# Reshaping a minibinder against a hemerythrin-like protein

The target is a hemerythrin-like metal-binding protein from *Rhizomicrobium*. The site is a helical surface where methionine and aromatic side chains lie among charged ones, and the binder is a 63-residue minibinder with three helices.

Target sequence: MAYMEWNTALKVGIAIFDDEHKKLIAVINRLHEALQAGCGQADLLREVDHLIDYTAMHFRHEEMYFDDWSYPAAKPHCASHAALYGKMCGFRHAITSSNGSGFHGLRATEEMLKFLKSWWFDHILIEDQAYGTYLMNKGVR

Starting binder sequence: MSKEELKQMRKDYKKKIKKVNAQIPSDEFDNYSYKKQDQLYAEFRKLMSEYDKVTALYKKFLQ

Structure prediction before any mutation:
């Protein structure tokens, strides 16, 4: 069973972003798999950095569309993106600040995964659905 | 530069950004060295920076 599963309720209706959301979920699942496998801190941080980098890339890609199509709620949506990015950097810091303590680093990673799973479901179902409706009405597919 | 030239440059950068974006979460990407993976992320950030510069110039024509 995957830790987080994409389903059709998450579809926002813009093909490129539906695909990117599926890939984001796969990156989250890879971090969870590394945690479950008992990977060392260096391997966990590599997966965390991959997730942060992919998330930042995905957010900028959406924000480019918000700008190109004059999405009315772009400002609060971009603020949500900035807040999540800051939160992810905070989790990364907590993981590295465990100073090689396996229990603290593993717990910080687990807390990150629980937070991200909930955050992404809510964000896609509410904020991303809103931009999907707007863009589809503009003819974007 | 003219407005039309800036509009075309924005389109060209978007095509390049889309191409890099499609590579990063692929299975092939997971098999790349860490150095190559980081180079692709750096390429995305560079393209995004250039796109932002061109977009700022383009918007001056729009007022």
């Amino acid at each position: 069973m995957a830790y987080m599963e994409w389903n059709t309720a998450l579809k926002v209706g813009i093909a490129i972003f539906d695909d990117e959301h599926k890939k984001l979920i796969a990156v989250i699942n890879r971090l969870h798999e590394a945690l479950q496998a008992g990977c060392g801190q260096a391997d966990l941080l590599r997966e965390v950095d991959h997730l942060i980098d992919y998330t930042a890339m995905h957010f900028r890609h959406e924000e480019m569309y918000f700008d190109d199509w004059s999405y009315p709620a772009a400002k609060p949506h971009c603020a949500s993106h900035a807040a999540l990015y800051g939160k992810m950097c905070g989790f990364r810091h907590a993981i590295t600040s465990s100073n090689g303590s396996g229990f603290h680093g593993l717990r910080a990673t687990e807390e990150m995964l629980k937070f991200l799973k909930s955050w992404w479901f809510d964000h896609i179902l509410i904020e991303d659905q809103a931009y999907g409706t707007y863009l589809m009405n503009k003819g974007v597919r | 530069m003219s407005k039309e030239e800036l509009k075309q440059m924005r389109k060209d950068y978007k095509k390049k950004i889309k191409k890099v974006n499609a590579q990063i979460p692929s299975d092939e990407f997971d098999n790349y060295s860490y150095k190559k993976q980081d180079q692709l992320y750096a390429e995305f950030r560079k393209l995004m920076s250039e796109y932002d510069k061109v977009t700022a110039l383009y918007k001056k024509f729009l007022q």

Every structure and binding outcome here is a computed prediction, not a measurement.

At the start, binder helix 1 lays I24 and P25 against target Y54, N21 and I24 against target M57, and K14 and I17 against target M64. Helix 2 reaches target H50 and R30, while helix 3 runs along the site from target R46 to D68. Each variant carries one or more binder substitutions and is compared with the working design, meaning the best design so far.

## M48→K

Here's my read on M48→K: the prediction is a loss in affinity. Binder M48, in helix 3, rests against target R60 and M64. Lysine keeps touching R60 but leaves M64, and it puts a positive charge beside the arginine. Other contacts shift too: binder K14 gains a salt bridge to target D67, for example, while binder R10 and D30 lose theirs. Charge repulsion and poorer nonpolar packing are the likely costs, and M48 stays.

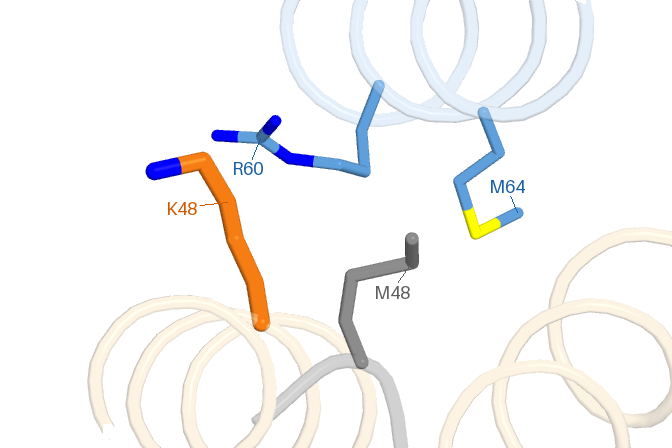
M48→K beside target R60 and M64, with the old side chain in gray, the new one in orange and target residues in blue. Here and below, any dashes link polar atoms that lie close in one sampled model; the text goes by what most predictions agree on, which may be fewer bonds.

## Y34→D

Let's talk about Y34→D, which is predicted to hurt binding. Binder Y34, in helix 3, lies against target R46. Aspartate preserves that contact and adds a salt bridge. However, binder D38 gives up its own bridge to R46 and hydrogen-bonds to target H50, while binder F29 comes away from that histidine. The new ion pair seems to replace an existing one at some cost in packing. The working design keeps Y34.

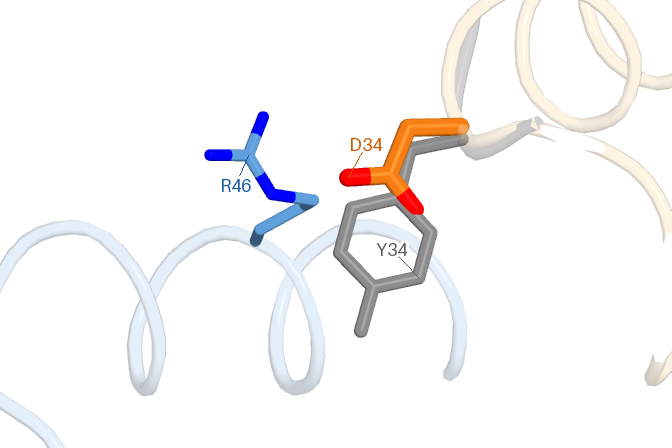
Y34→D with target R46, the old binder overlaid on the new pose.

## Y41→R

The Y41→R complex is modelled as less tightly bound than that of the working design. Binder Y41, in helix 3, fits against target D53 and Y54 and hydrogen-bonds to the backbone of target H50. Arginine might seem a good partner for D53, but the variant cannot be placed reliably, so its contacts are unknown. A flexible, charged chain is plausibly a poor substitute for tyrosine's particular shape and hydroxyl. Y41 stays.

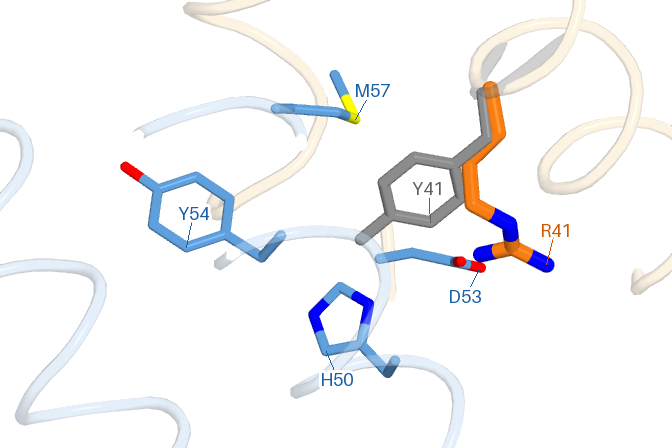
Y41→R among target H50, D53, Y54 and M57.

## D30→Q

Built from the working design, the D30→Q variant is predicted to be neither stronger nor weaker. Binder D30, in helix 2, forms a salt bridge with target R30, which neutral glutamine only grazes. Elsewhere, binder Q37 gains a hydrogen bond to target H50, and binder D38 loses its bridge to target R46. These ion pairs may be worth little, as is common where water competes for the charges, or the new bond may compensate. The substitution is not kept.

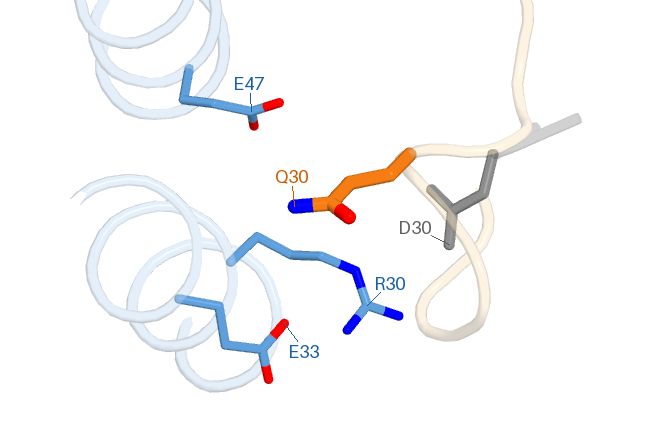
D30→Q with target R30, E33 and E47, the old binder overlaid on the new pose.

## Y41→W

My read on Y41→W is a predicted drop in affinity. Tryptophan is aromatic like the tyrosine it replaces, but it is bulkier and has no hydroxyl to offer the backbone of target H50. The modelled arrangement is too uncertain to show whether packing against target D53 and Y54 survives. Aromatic character alone appears insufficient here, and tyrosine remains.

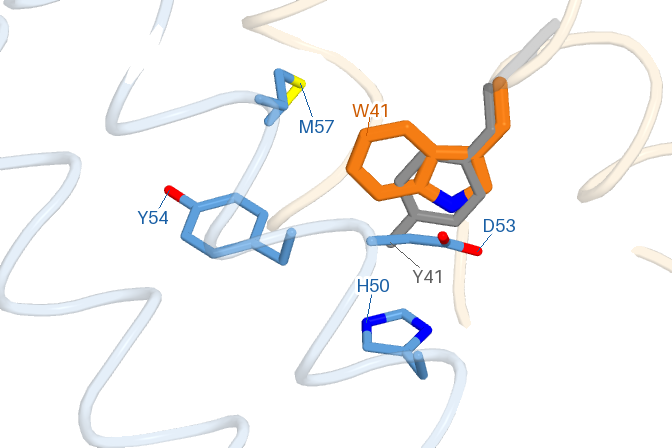
Y41→W overlaid on the earlier design's pose, with target H50, D53, Y54 and M57.

## R45→K + Y51→F

Consider R45→K + Y51→F, a pair expected to hurt binding. Both positions are in helix 3, where binder R45 only brushes target D53, and binder Y51 leans on target M64 and hydrogen-bonds to target D68. The substitutions look conservative, yet the variant has no dependable placement. Phenylalanine cannot make tyrosine's side-chain hydrogen bond, which may matter, but the two effects cannot be separated. Neither substitution is carried forward.

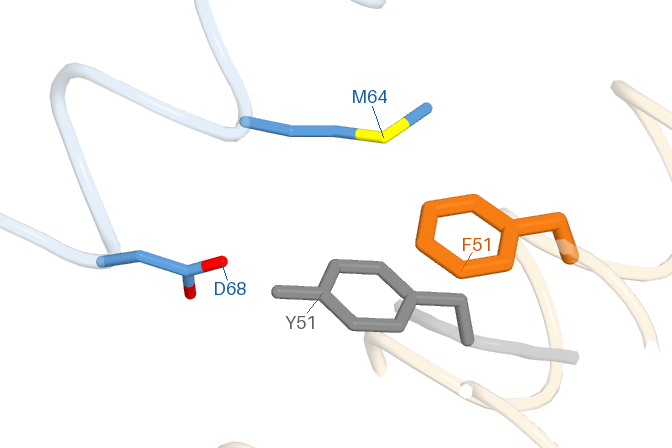
Y51→F beside target M64 and D68.

## M48→Y + D52→E

With M48→Y + D52→E, the complex is predicted to hold together less tightly. In the working design, these helix 3 neighbors share target R60: binder M48 packs against it and target M64, while binder D52 pairs with its charge. Both replacements are larger and could crowd this arrangement. The new contacts cannot be assigned with confidence, so neither substitution can be singled out, and both are dropped.

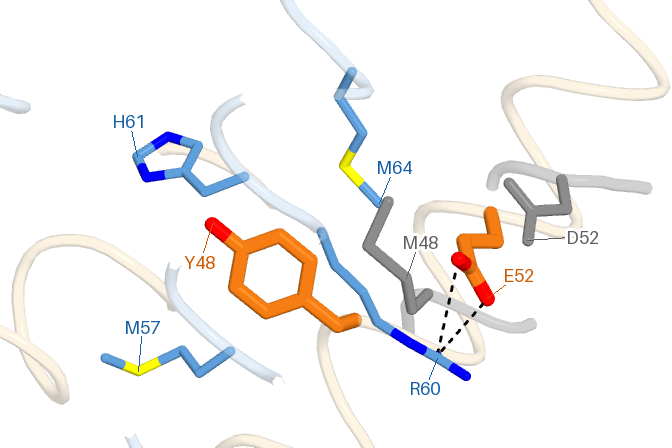
M48→Y + D52→E with target M57, R60, H61 and M64.

## K59→H

The K59→H variant, made from the working design, is the stronger predicted binder. Near the end of helix 3, binder K59 forms a salt bridge with target D67, and histidine makes a hydrogen bond to the same residue. A shorter, less flexible side chain may give up less freedom in holding that partner, although the contacts alone do not explain the gain. H59 enters the working design.

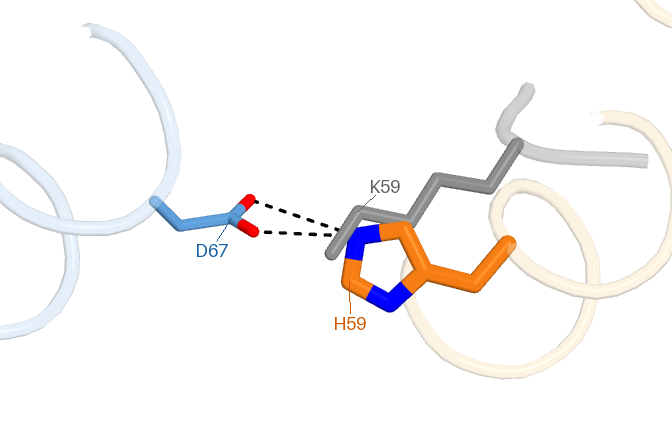
K59→H beside target D67.

## Y51→K

For Y51→K, my read is a large loss in predicted affinity. In the current working design, binder Y51 lies against target M64, without its earlier hydrogen bond to target D68. The lysine variant yields no trustworthy pose. Methionine sits well against aromatic rings, so replacing that broad surface with a thin, charged chain probably removes useful packing. Y51 is retained.

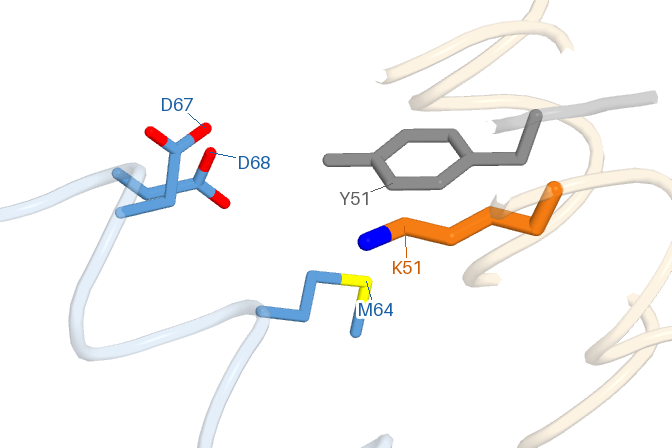
Y51→K with target M64, D67 and D68.

## D38→Q

Let's turn to D38→Q, which is computed to help binding. Binder D38, in helix 3, has a salt bridge to target R46. Glutamine gives that up and makes only glancing contact with target D53, while binder Q37 also loses its hydrogen bond to R46. These losses do not account for an improvement. One possibility is that removing a negative charge near the acidic D53 outweighs them. Q38 joins H59 in the working design.

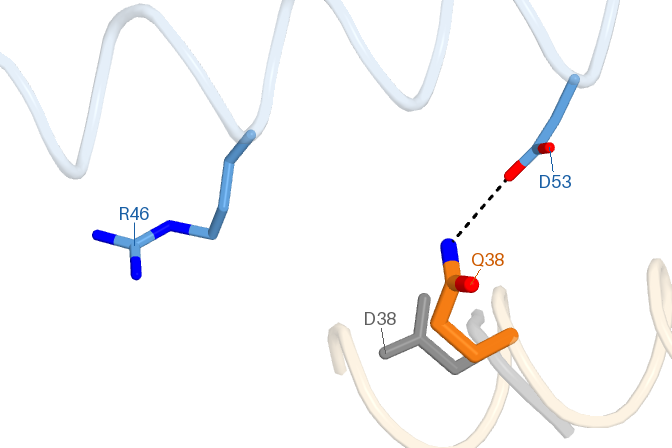
D38→Q with target R46 and D53.

## F29→I

The F29→I complex is predicted to be far less tightly bound than that of the working design. Binder F29, in helix 2, sits against target H50, whereas isoleucine contacts target R30. Next door, binder D30 loses its salt bridges to target K23 and R30. New contacts from binder S26 to target K23 and from binder Q37 to target H50 evidently do not compensate. The flat ring may both suit the histidine and help position helix 2, so F29 stays.

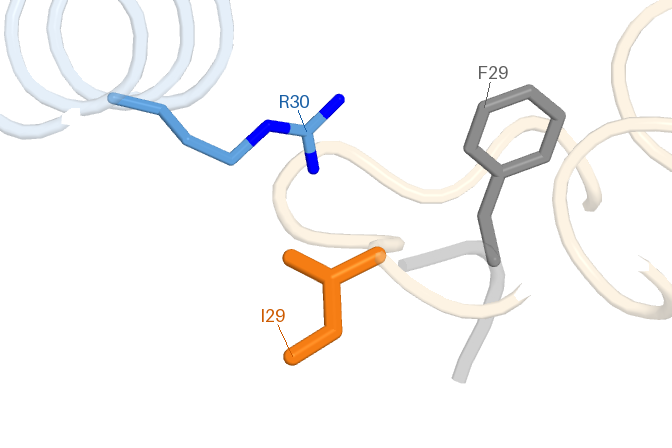
F29→I with target R30, the old binder overlaid on the new pose.

## R10→N + D52→G

Introducing R10→N + D52→G into the working design gives a much weaker predicted binder. Binder R10, in helix 1, bridges to target D67 and D68, and binder D52 bridges to target R60. The variant removes both binder charges, and its position on the target is uncertain. Glycine also tends to destabilize helices. Any of these effects could contribute, and neither substitution is tested alone or kept.

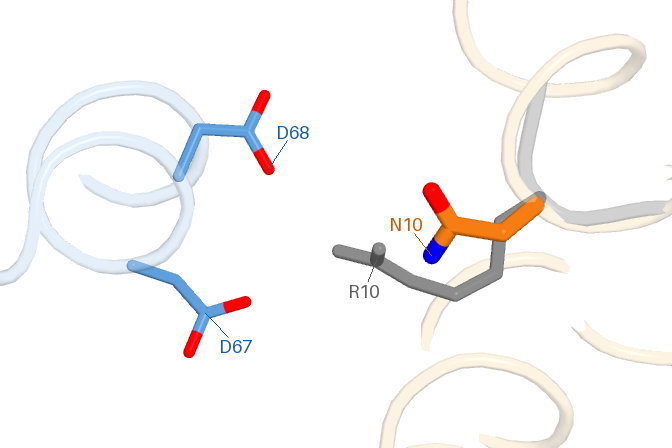
R10→N overlaid on the earlier design's pose, with target D67 and D68.

## I24→L

Here's my read on I24→L: a steep fall in modelled affinity. Binder I24, in helix 1, touches both Y54 and M57 on the target, while leucine reaches only M57. The two side chains are isomers, but isoleucine branches closer to the backbone. That shape probably fills the space beside Y54 in a way that equal size and similar hydrophobicity cannot reproduce. I24 remains.

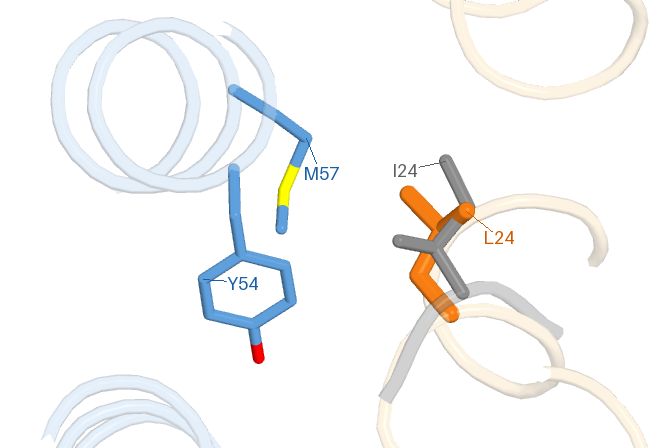
I24→L beside target Y54 and M57.

## P25→V + F44→N

Let's look at P25→V + F44→N, which is predicted to help binding greatly. At the end of helix 1, binder P25 contacts target K23 and Y54. Valine keeps the Y54 contact, and binder S26, in the adjoining loop, gains a backbone hydrogen bond to K23. In helix 3, binder F44 lies against target M57 and R60, while the smaller asparagine touches only M57.

Removing proline's ring may let the backbone settle against the target, and removing phenylalanine's bulk may ease the fit near target R60. Since the substitutions arrive together, the credit belongs to the pair. Both enter the working design.

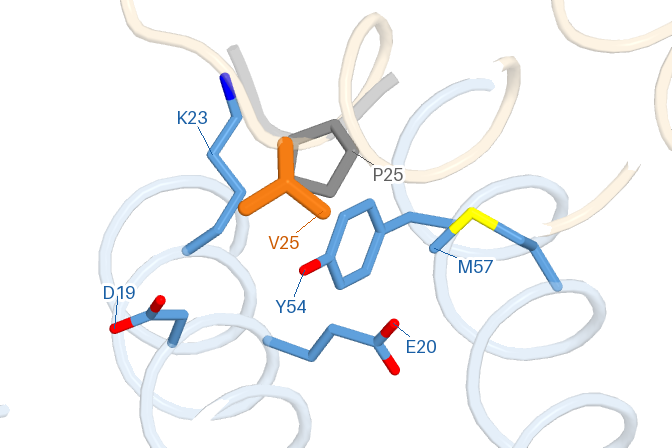
P25→V with target D19, E20, K23, Y54 and M57.

## Y34→D in the updated design

This time, the Y34→D complex is modelled as about as tight as that of the working design. Aspartate again keeps contact with target R46 and adds a salt bridge, but now nothing is lost elsewhere. With glutamine at binder position 38, there is no D38 bridge to displace, which may be why the earlier penalty disappears. The added bridge still brings no clear benefit, and Y34 stays.

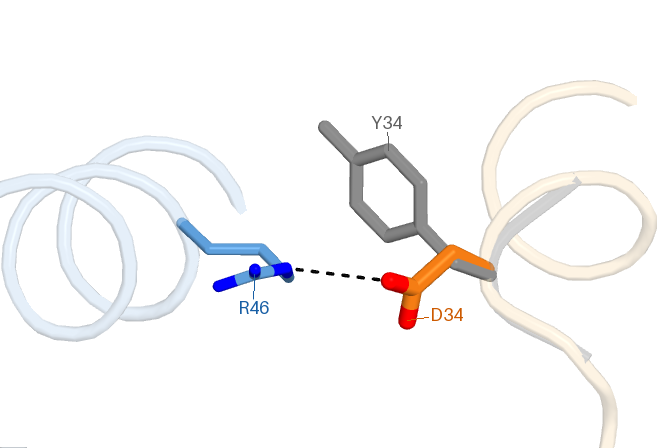
Y34→D beside target R46.

## M48→F

The M48→F variant, built on the working design, is expected to bind about equally well. Phenylalanine preserves methionine's contacts with target R60 and M64 and also reaches target H61. Alongside the lysine result, this suggests a preference for nonpolar side chains, with some latitude in shape. The earlier loss with tyrosine could reflect its hydroxyl, the accompanying D52→E or the different background. M48 is kept.

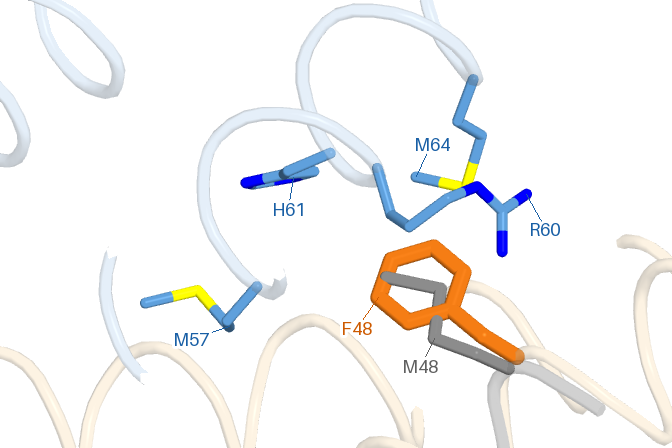
M48→F with target M57, R60, H61 and M64.

## K14→H

I read K14→H as making no real difference to predicted affinity. Binder K14, in helix 1, lies along target M64 and forms a salt bridge with target D68. Histidine loses the bridge but keeps M64 and adds target Y65, to which binder K18 now hydrogen-bonds. The gains and losses appear to balance, and K14 stays.

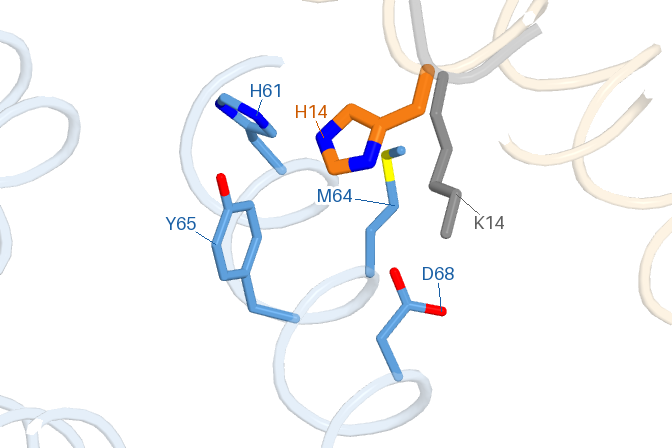
K14→H with target H61, M64, Y65 and D68.

## Y41→W in the updated design

Let's return to Y41→W, which is again predicted to hurt binding. Binder Y41 now packs against target H50, D53 and Y54 and hydrogen-bonds to H50. Tryptophan keeps the packing and extends it to target M57, but the hydrogen bond is gone. Together with the arginine result, this suggests that tyrosine's fit and polar contact matter more than added surface. Y41 remains.

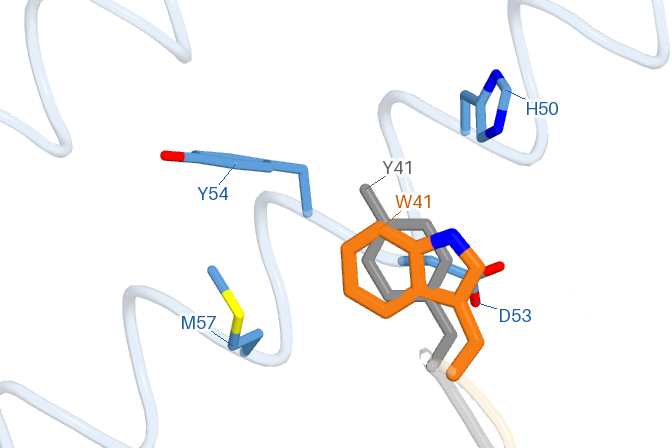
Y41→W among target H50, D53, Y54 and M57.

## H59→Y

The H59→Y complex is computed to be about as tightly bound as that of the working design. Like histidine, tyrosine hydrogen-bonds to target D67, and it also rests against that residue. Either polar ring seems adequate, with no clear return on the extra packing. H59 is retained.

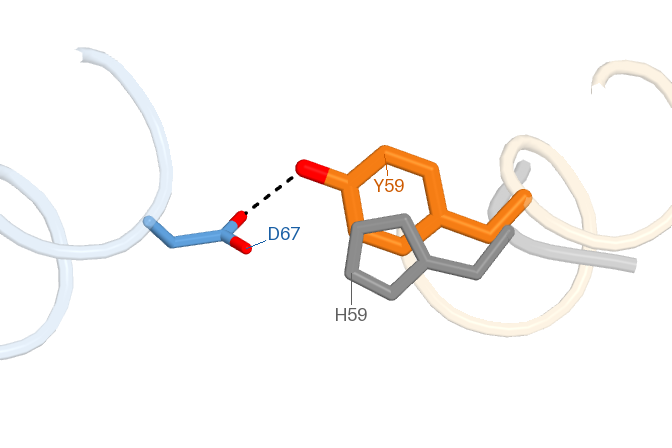
H59→Y beside target D67.

## The final design

The best design overall carries P25→V + D38→Q + F44→N + K59→H. It is predicted to bind far better than the starting design, and its interface is modelled with confidence.

Final binder sequence: MSKEELKQMRKDYKKKIKKVNAQIVSDEFDNYSYKKQQQLYAENRKLMSEYDKVTALYHKFLQ

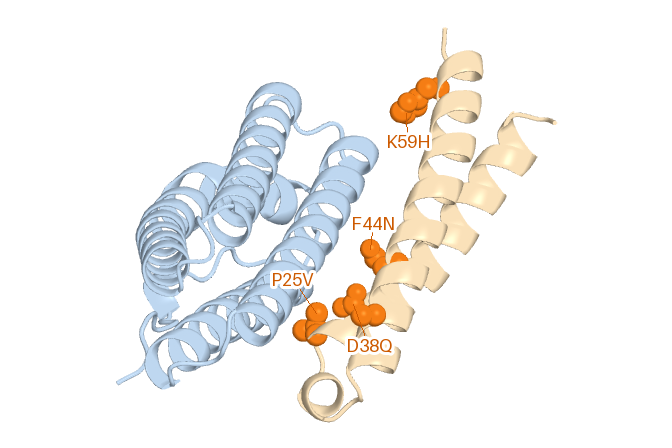
The whole final complex, with the target in pale blue, the binder in pale orange and the side chains that differ from the start as orange spheres.

## What this target wants from a binder

The predictions favor closely fitted packing over target H50, Y54, M57 and M64. On the binder, that means isoleucine at 24, phenylalanine at 29, a hydrogen-bonding tyrosine at 41, methionine or phenylalanine at 48, and tyrosine at 51. Valine at 25 and asparagine at 44 are strongly favored as a pair.

Around that core, the predictions favor neutral glutamine over aspartate at binder position 38, and a hydrogen-bonding ring at 59 facing target D67. Binder R10 and D52 are best left paired with the target's opposite charges, although the evidence covers only their joint removal. Binder positions 14 and 30 each tolerate a substitution that removes a salt bridge, and adding a bridge at 34 brings no predicted gain.

The changes to avoid are positive charges at binder positions 41, 48 and 51, tryptophan at 41, and the pairs R45→K + Y51→F and M48→Y + D52→E. Even the mild-looking I24→L and F29→I carry large predicted penalties, so hydrophobic side chains at those positions appear to need a matching shape as well.